The surface that the binder covers on the AdoMet activation domain-containing protein from a Tissierellia bacterium is built mainly from helices, bordered by loops and a little strand. It mixes aromatic and aliphatic side chains with polar and charged ones, and a 79-residue minibinder meets it chiefly through its second and third helices. All structures and effects described here come from computation, and none has been measured in the laboratory.

The target sequence is: MKNNVNEFRIRARINKEVLYKNLHIYEGTETFKNCEAVFSQLSDIISSMEIKLAYIFTDYFPLKLEENVDKYIICYVSAERDTNSLASDLISRGEYLKGYLLNEMVSHAIFKASDKMNNKIRNDIKKQGYKLNRRYAPGDGNLDLKYQRKFIEELEKHIRVEIYSNEHNVMVPSNSLTYIYTIVEGVDEEINTCFDCINTDCVYKNTE

The starting binder sequence is: DKEEMLKELIELLKMVEEIIKDKRVSFSKSFYKFISDVVKELLKAVEKGEDSSQFEIAFDLIKNFVERARRRLRRRRRR

Folding the sequences together gives this model.
Amino acid sequence: MKNNVNEFRIRARINKEVLYKNLHIYEGTETFKNCEAVFSQLSDIISSMEIKLAYIFTDYFPLKLEENVDKYIICYVSAERDTNSLASDLISRGEYLKGYLLNEMVSHAIFKASDKMNNKIRNDIKKQGYKLNRRYAPGDGNLDLKYQRKFIEELEKHIRVEIYSNEHNVMVPSNSLTYIYTIVEGVDEEINTCFDCINTDCVYKNTE
Amino acid sequence: DKEEMLKELIELLKMVEEIIKDKRVSFSKSFYKFISDVVKELLKAVEKGEDSSQFEIAFDLIKNFVERARRRLRRRRRR
């Protein structure tokens, strides 16, 4: 595979219509009015945020994920900022909606960036006769969260990763994604976007 | 009503803890830990007499989010 290591940065972006729909924030409600004011106050924080993305083509992963698959794409998406501490500070000061919405906006931006990267990956491997097969992530039903450290160790062989445990034993930045795709030969005529798949294995999005 | 709100918040905290304990929950466990901490802060606020509209809106949004997550996990159990 060409370009074994791919990394880049994008600015955080919010699709407010999708965010509000996912949170069930409907026009004409008191909730909508309050969220609009809060969204405006938080917009500058989000627009100043950059998201690091990386995907690494490899034929080695230290955990056996599937039989008869030997090609993988290790993926990383993170703002590499401790927005959880900021959100927690807001909550502790009685700004409950602002703290909650900040966390939801950051999460939304991370998933939106991940979806964009996954689509780029699909297009890149399609040119070489490959398609994405299965997705595995620590803590996602098919891979135990205890493997998070091993995931980070494998990423660190290829890129600089700024993930650490904070004073609350929470991985920081907590709004980060580490996952791996298996890939197989074939053609995928359908583009499956993770962001549009709000009803998928990503419990974090939890919409129906 | 303070007593009713406390009962709802205790029930909500139980739902969040159920989600955190479920092995099928994705890499979002840190997010649900954050939500658990928020619910605990809301409990403290109600004990002190908090009744602001921002409080109520945050509570409703968090409750709806947690209930949707719980429904998704229960559907997975039936499969």

In the starting model, the binder's second helix runs from target Asp140 and Phe111, past Asn103 and Ile91, to Tyr96. The third helix returns across target Leu97 and Tyr100 toward His24 and Asp201. All mutations are in the binder, and each variant is compared with the reference, the best design up to that point, which is initially the starting sequence.

Ser28Asp + Leu42Glu is predicted to impair binding severely. In the reference, binder Ser28 has no stable partner, while Leu42, further along the second helix, rests against target Tyr96. The variant cannot be placed reliably on the target, so its contacts are unknown. Replacing a hydrophobic contact with a carboxylate is a plausible cost, although the two mutations cannot be separated.

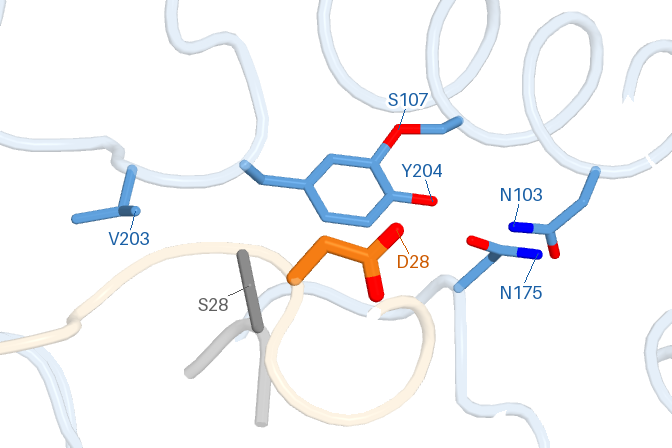
Ser28Asp is shown with the variant overlaid on the reference pose, the old side chain in gray, the new in orange, and target residues including Asn103, Ser107 and Tyr204 in blue. Dashes in these pictures mark polar contacts in a single prediction; some don't hold up in repeat predictions, and the text doesn't count them.

Leu42Phe + Ile57Gln is strongly disfavored by the calculation. Binder Phe42 fails to keep the contact with target Tyr96. On the third helix, Ile57 lies against target Glu30, Thr31, Asn34 and Leu97, whereas glutamine only grazes Tyr96 and Leu97. The binder shifts and its Phe31 leaves target Asn103 and Glu104, suggesting that poor local fit disturbs distant parts of the interface.

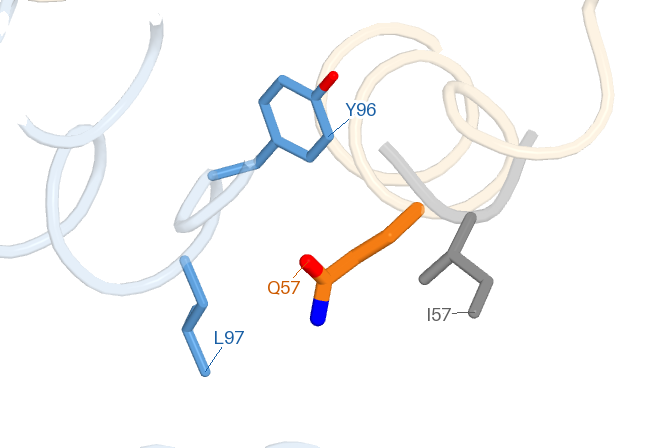
Ile57Gln appears beside target Tyr96 and Leu97, with the old binder overlaid on the new pose.

Ser30Glu + Ala45Val is computed to be highly unfavorable. Both second-helix positions go from glancing to fuller contact, Glu30 with target Val170 and Ser174, and Val45 with target Tyr96. Binder Arg68 also gains a hydrogen bond to target His24. These added contacts do not explain the result.

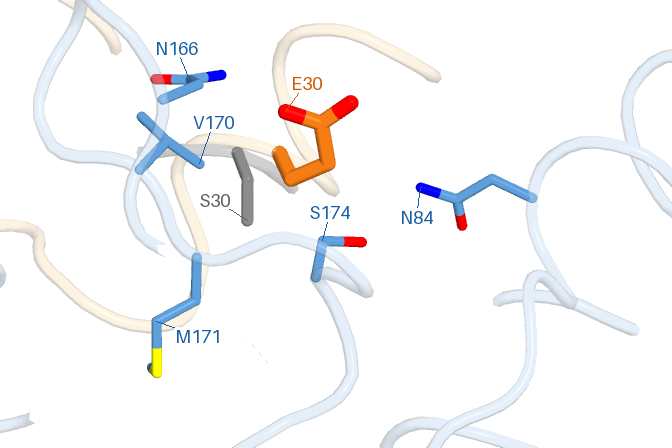
Ser30Glu is shown with target Val170, Met171 and Ser174.

With Glu41Ile + Leu61Trp, the design is much less likely to bind, by the model. Binder Ile41 keeps the contact with target Ile91 and adds Ser92. Binder Leu61 sits among target Ile25, Thr31 and Tyr100; tryptophan gives up Thr31, extends to Cys35, Leu97 and Leu101, and hydrogen bonds to the Leu23 backbone. Meanwhile, binder Ile57 and Ala58 lose target Leu97, so the bulky ring may gain its contacts at its neighbors' expense.

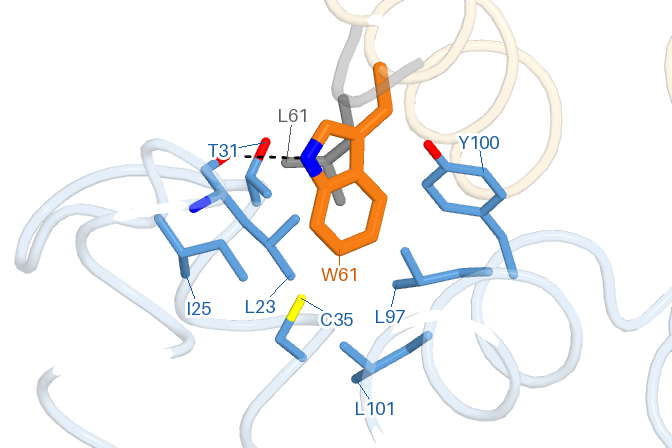
Leu61Trp is shown among target Leu23, Ile25, Leu97 and Tyr100.

Phe31Arg + Ser53Ile is predicted to improve binding. Binder Phe31 lies against target Asn103 and Glu104, polar partners for an aromatic ring, whereas arginine forms salt bridges with target Glu104 and Asp201. Nearby, binder Ser28 gains a hydrogen bond to that same aspartate. Position 53 only brushes the target before and after, making charge complementarity at position 31 the likelier explanation, though it is not isolated. Both mutations pass into the new reference.

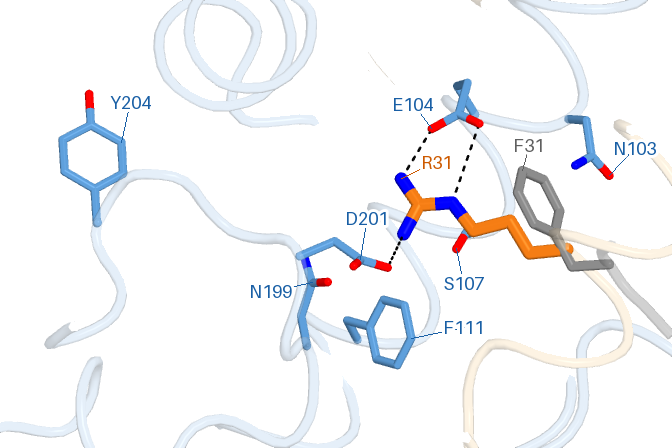
Phe31Arg is shown with target Asn103, Glu104 and Asp201.

The calculation disfavors Leu61Val + Phe65Trp. The shorter valine retains target Tyr100 but no longer reaches Ile25 or Thr31. A turn further along the third helix, Trp65 trades the phenylalanine's contact with target Asp201 for contact with Leu23 and a hydrogen bond to the Asn22 backbone. These gains may not compensate for the space left unfilled at position 61.

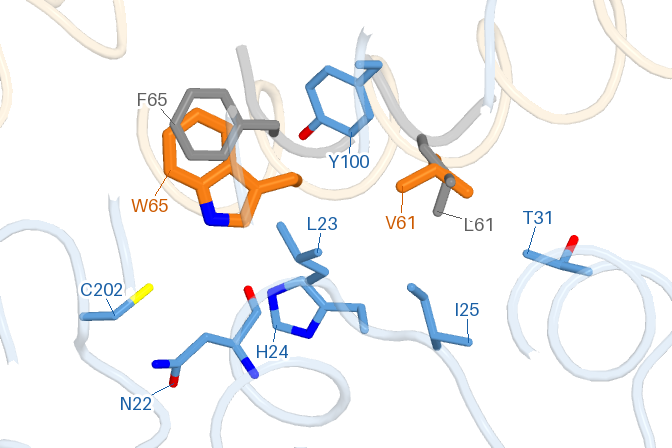
Leu61Val + Phe65Trp is shown with target Asn22, Leu23, Ile25 and Tyr100.

Leu42Ser + Leu61Met is predicted to be very damaging. Methionine keeps the partners of binder Leu61 and adds target Leu23 and Cys35, but the small, polar Ser42 scarcely reaches target Tyr96. The binder moves, and its Phe27 loses target Ala137, Tyr179 and Ile198. Reduced hydrophobic cover on the target's Tyr96 may underlie this rearrangement.

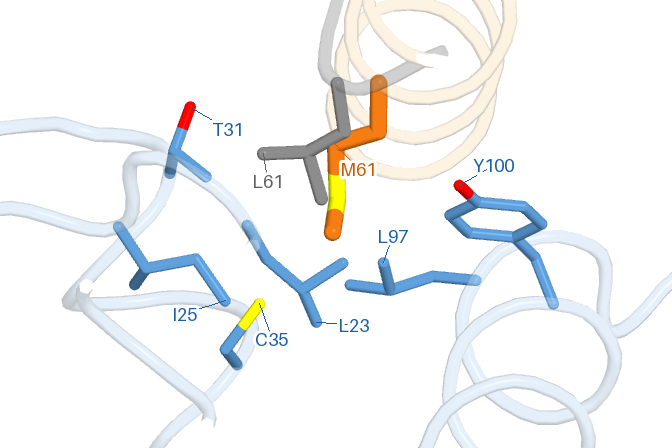
Leu61Met appears among target Leu23, Ile25, Thr31, Cys35 and Tyr100.

Ser26Arg + Leu42Ala is computed to be unfavorable. Binder Ser26 hydrogen bonds to target Asp140, while arginine touches this residue without forming a hydrogen bond or salt bridge. Opposite charges evidently need suitable geometry as well as proximity. Binder Ala42 also loses contact with target Tyr96, so either mutation could be responsible.

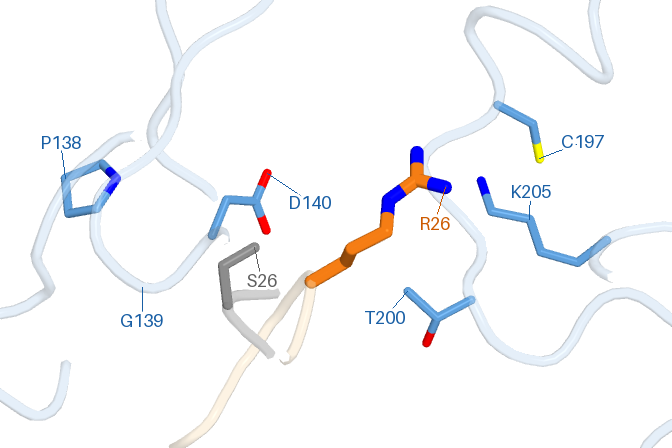
Ser26Arg is shown beside target Pro138, Gly139 and Asp140.

Phe55Arg + Ile62Glu is predicted to impair binding greatly. The two third-helix positions keep their respective partners, target Tyr96 and Tyr100, but now present charged groups to the rings. The likely penalty is that of partly removing those charges from water. Farther away, binder Ser26 and Phe27 lose packing against target Asp140 and Arg135, respectively.

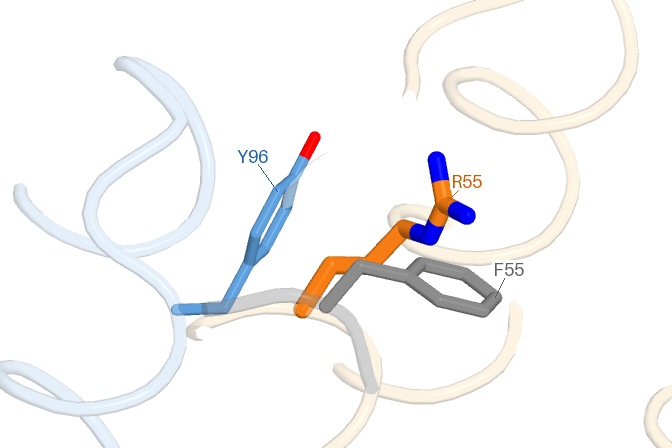
Phe55Arg is shown against target Tyr96.

Ser26Asn + Arg31Phe makes the design less likely to bind, by the model. Binder Asn26 stays beside target Asp140 but exchanges the serine's hydrogen bond for a backbone-to-backbone one with target Gly139. Restoring Phe31 removes the salt bridges to target Glu104 and Asp201. The result fits a useful role for Arg31, although the mutation at position 26 may contribute.

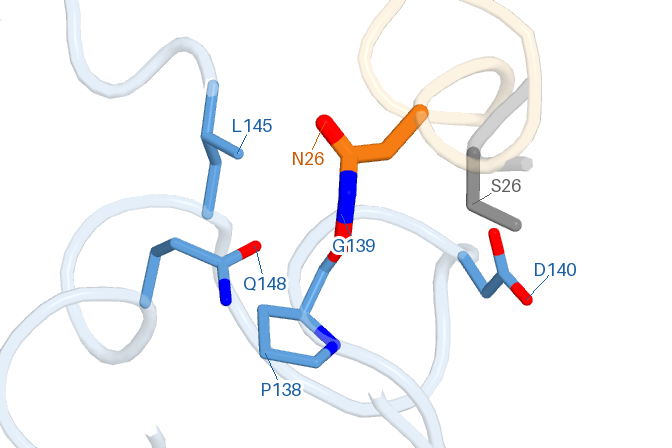
Ser26Asn appears with target Pro138, Gly139 and Asp140.

Ala45Glu + Arg68Tyr is predicted to be tolerated, with essentially no net change. Binder Glu45 hydrogen bonds to target Tyr96, which alanine hardly reaches. Binder Tyr68 touches target His24 and Val203 but lacks the arginine's hydrogen bonds to His24 and the Asn22 backbone, and binder Arg72 loses its salt bridge to target Asp201. Gains and losses may cancel, and neither mutation is kept.

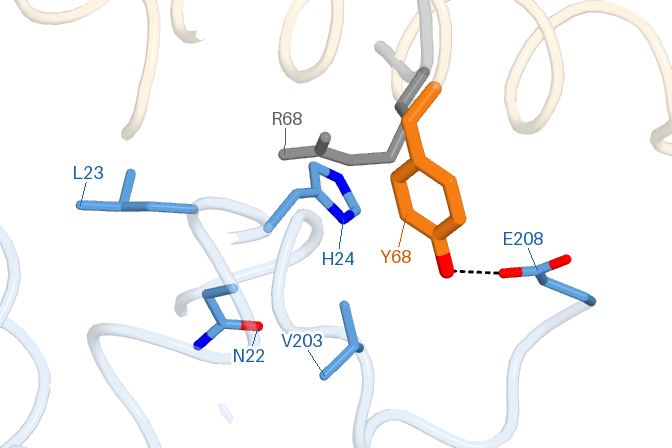
Arg68Tyr is shown with target Asn22, His24 and Val203.

Val38Gln + Arg79Ala is disfavored by the calculation. The binder's terminal residue 79 has no lasting target contact in either form. On the second helix, Gln38 preserves the valine's contact with target Ile91 and adds Tyr100, but it places an amide in largely nonpolar surroundings. That mismatch is a reasonable, though unproven, cause.

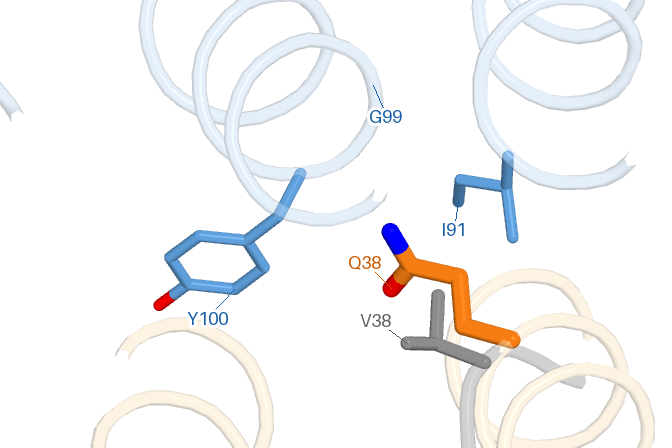
Val38Gln is shown among target Ile91, Gly99 and Tyr100.

Lys23Ala + Phe34Glu is computed to be roughly neutral. Binder loop residue 23 loses its backbone hydrogen bond to target Gly141. Binder Phe34 covers target Ala87, Gly99 and Asn103, whereas glutamate hydrogen bonds to target Asn84. The binder settles differently, bringing its Arg24 and Val25 against target Gly139, which may offset the losses. The reference is unchanged.

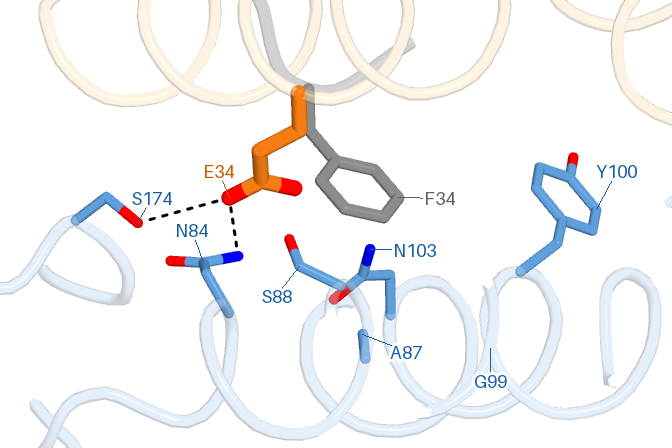
Phe34Glu appears with target Asn84, Ala87, Gly99 and Asn103.

Phe27Arg + Arg68Gln is predicted to be advantageous. Binder Phe27 contacts target Phe111, Arg135, Ala137, Leu177, Tyr179 and Ile198. Arginine retains Phe111 and Ile198 and adds a salt bridge to target Asp115, plausibly because it combines a nonpolar stem with a charged tip. Binder Ser26 gains a hydrogen bond to target Arg135, and binder Arg31 now meets target Ser107 and Phe111. Binder Gln68 stays against target His24 without the former hydrogen bonds. The individual contributions are unresolved, and both mutations enter the reference.

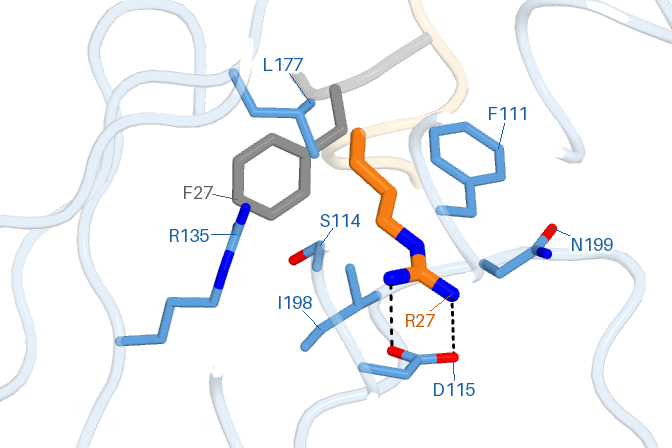
Phe27Arg is shown with target Phe111, Asp115, Arg135 and Ile198.

Ala45Gly + Gln54Arg is predicted to impair binding. Binder Gln54 hydrogen bonds to the backbone of target Leu97; arginine still touches that residue but bonds to target Asn34 instead. Position 45 remains marginal to target Tyr96, although glycine may destabilize the helix. Binder Arg27 also comes close to target Arg135, a potentially repulsive pairing.

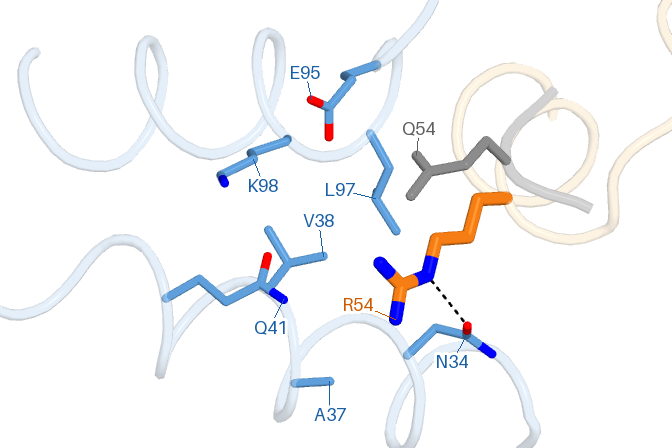
Gln54Arg is shown beside target Asn34, Glu95 and Leu97.

For Leu42Met + Ala58Met, the computed effect is unfavorable. Binder Met42 keeps target Tyr96, while Met58 reaches beyond the alanine's contact with that ring to target Leu97 and Tyr100. The pose changes, and binder Arg27 loses its salt bridge to target Asp115 and approaches Arg135. Extra bulk at position 58 may lever the binder out of place.

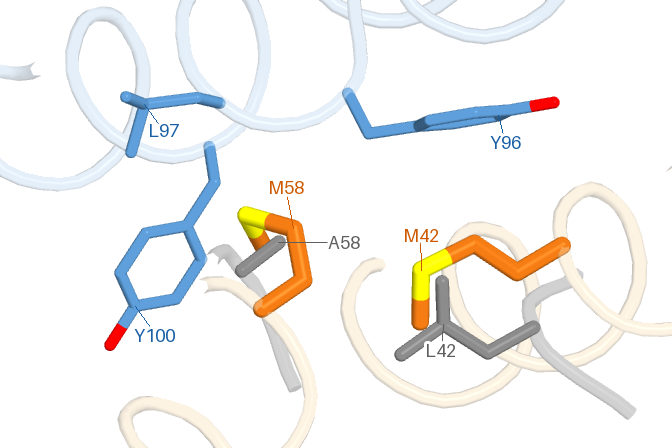
Leu42Met + Ala58Met appears with target Tyr96, Leu97 and Tyr100.

Arg27Ile + Ile62Leu is strongly disfavored by the calculation. Binder Ile27 contacts target Phe111 and Leu177 but cannot form a salt bridge with Asp115, and binder Ser26 loses its hydrogen bond to target Arg135. Binder Leu62 keeps the contact with target Tyr100. The lost charge pair is the more evident explanation, although altered shape at position 62 could also matter.

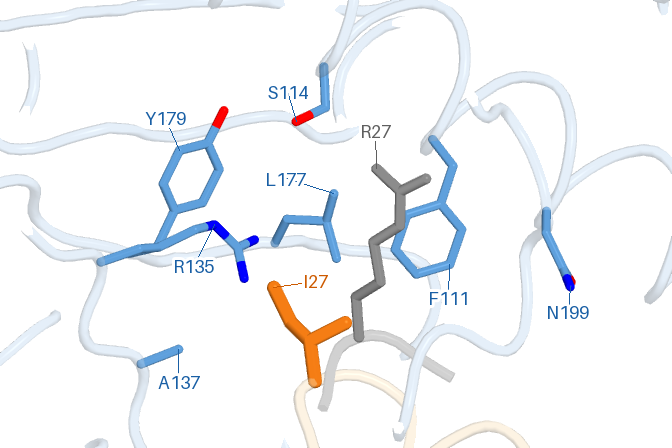
Arg27Ile is shown with target Phe111, Arg135 and Leu177.

The best design overall carries Phe27Arg + Phe31Arg + Ser53Ile + Arg68Gln. It is far more likely to bind than the starting design, by the model, and its interface is predicted with confidence.

Its sequence is: DKEEMLKELIELLKMVEEIIKDKRVSRSKSRYKFISDVVKELLKAVEKGEDSIQFEIAFDLIKNFVEQARRRLRRRRRR

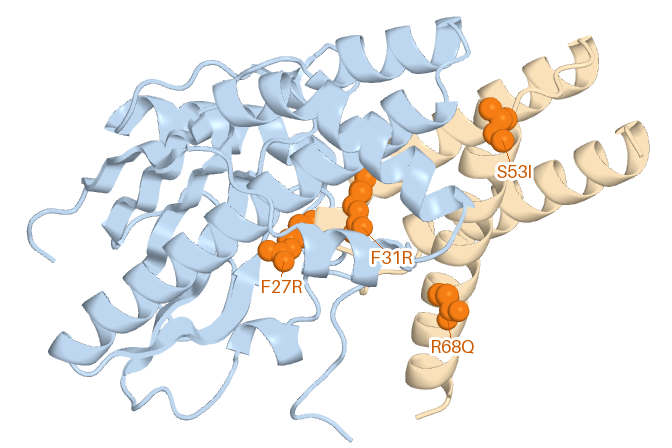
The final complex is shown with the target in pale blue, the binder in pale orange, and the side chains that differ from the start as orange spheres.

The predictions favor a binder that is polar and positively charged at the start of its second helix. Arginine suits position 27, where it pairs with target Asp115 while lying along Phe111, and position 31, where it pairs with target Glu104. Each arrives with a companion mutation, but variants that remove either arginine are disfavored. Around them, the binder supplies hydrogen bonds from Ser26 to target Arg135 and Asp140, from Ser28 to target Asn199, and from Tyr32 to target Asp201.

Over target Ile91, Tyr96, Leu97 and Tyr100, the predictions favor nonpolar side chains of the original sizes: binder Val38, Leu42, Phe55, Ile57, Ala58, Leu61 and Ile62. Every variant that replaces Leu42 or Leu61 is computed to be unfavorable, although each also contains a second mutation. Binder positions 23, 34 and 68 appear more permissive. The changes to avoid, by the calculation, are charged or polar groups in this hydrophobic patch, smaller residues that leave it uncovered, and larger ones that add local contacts while displacing the rest of the interface.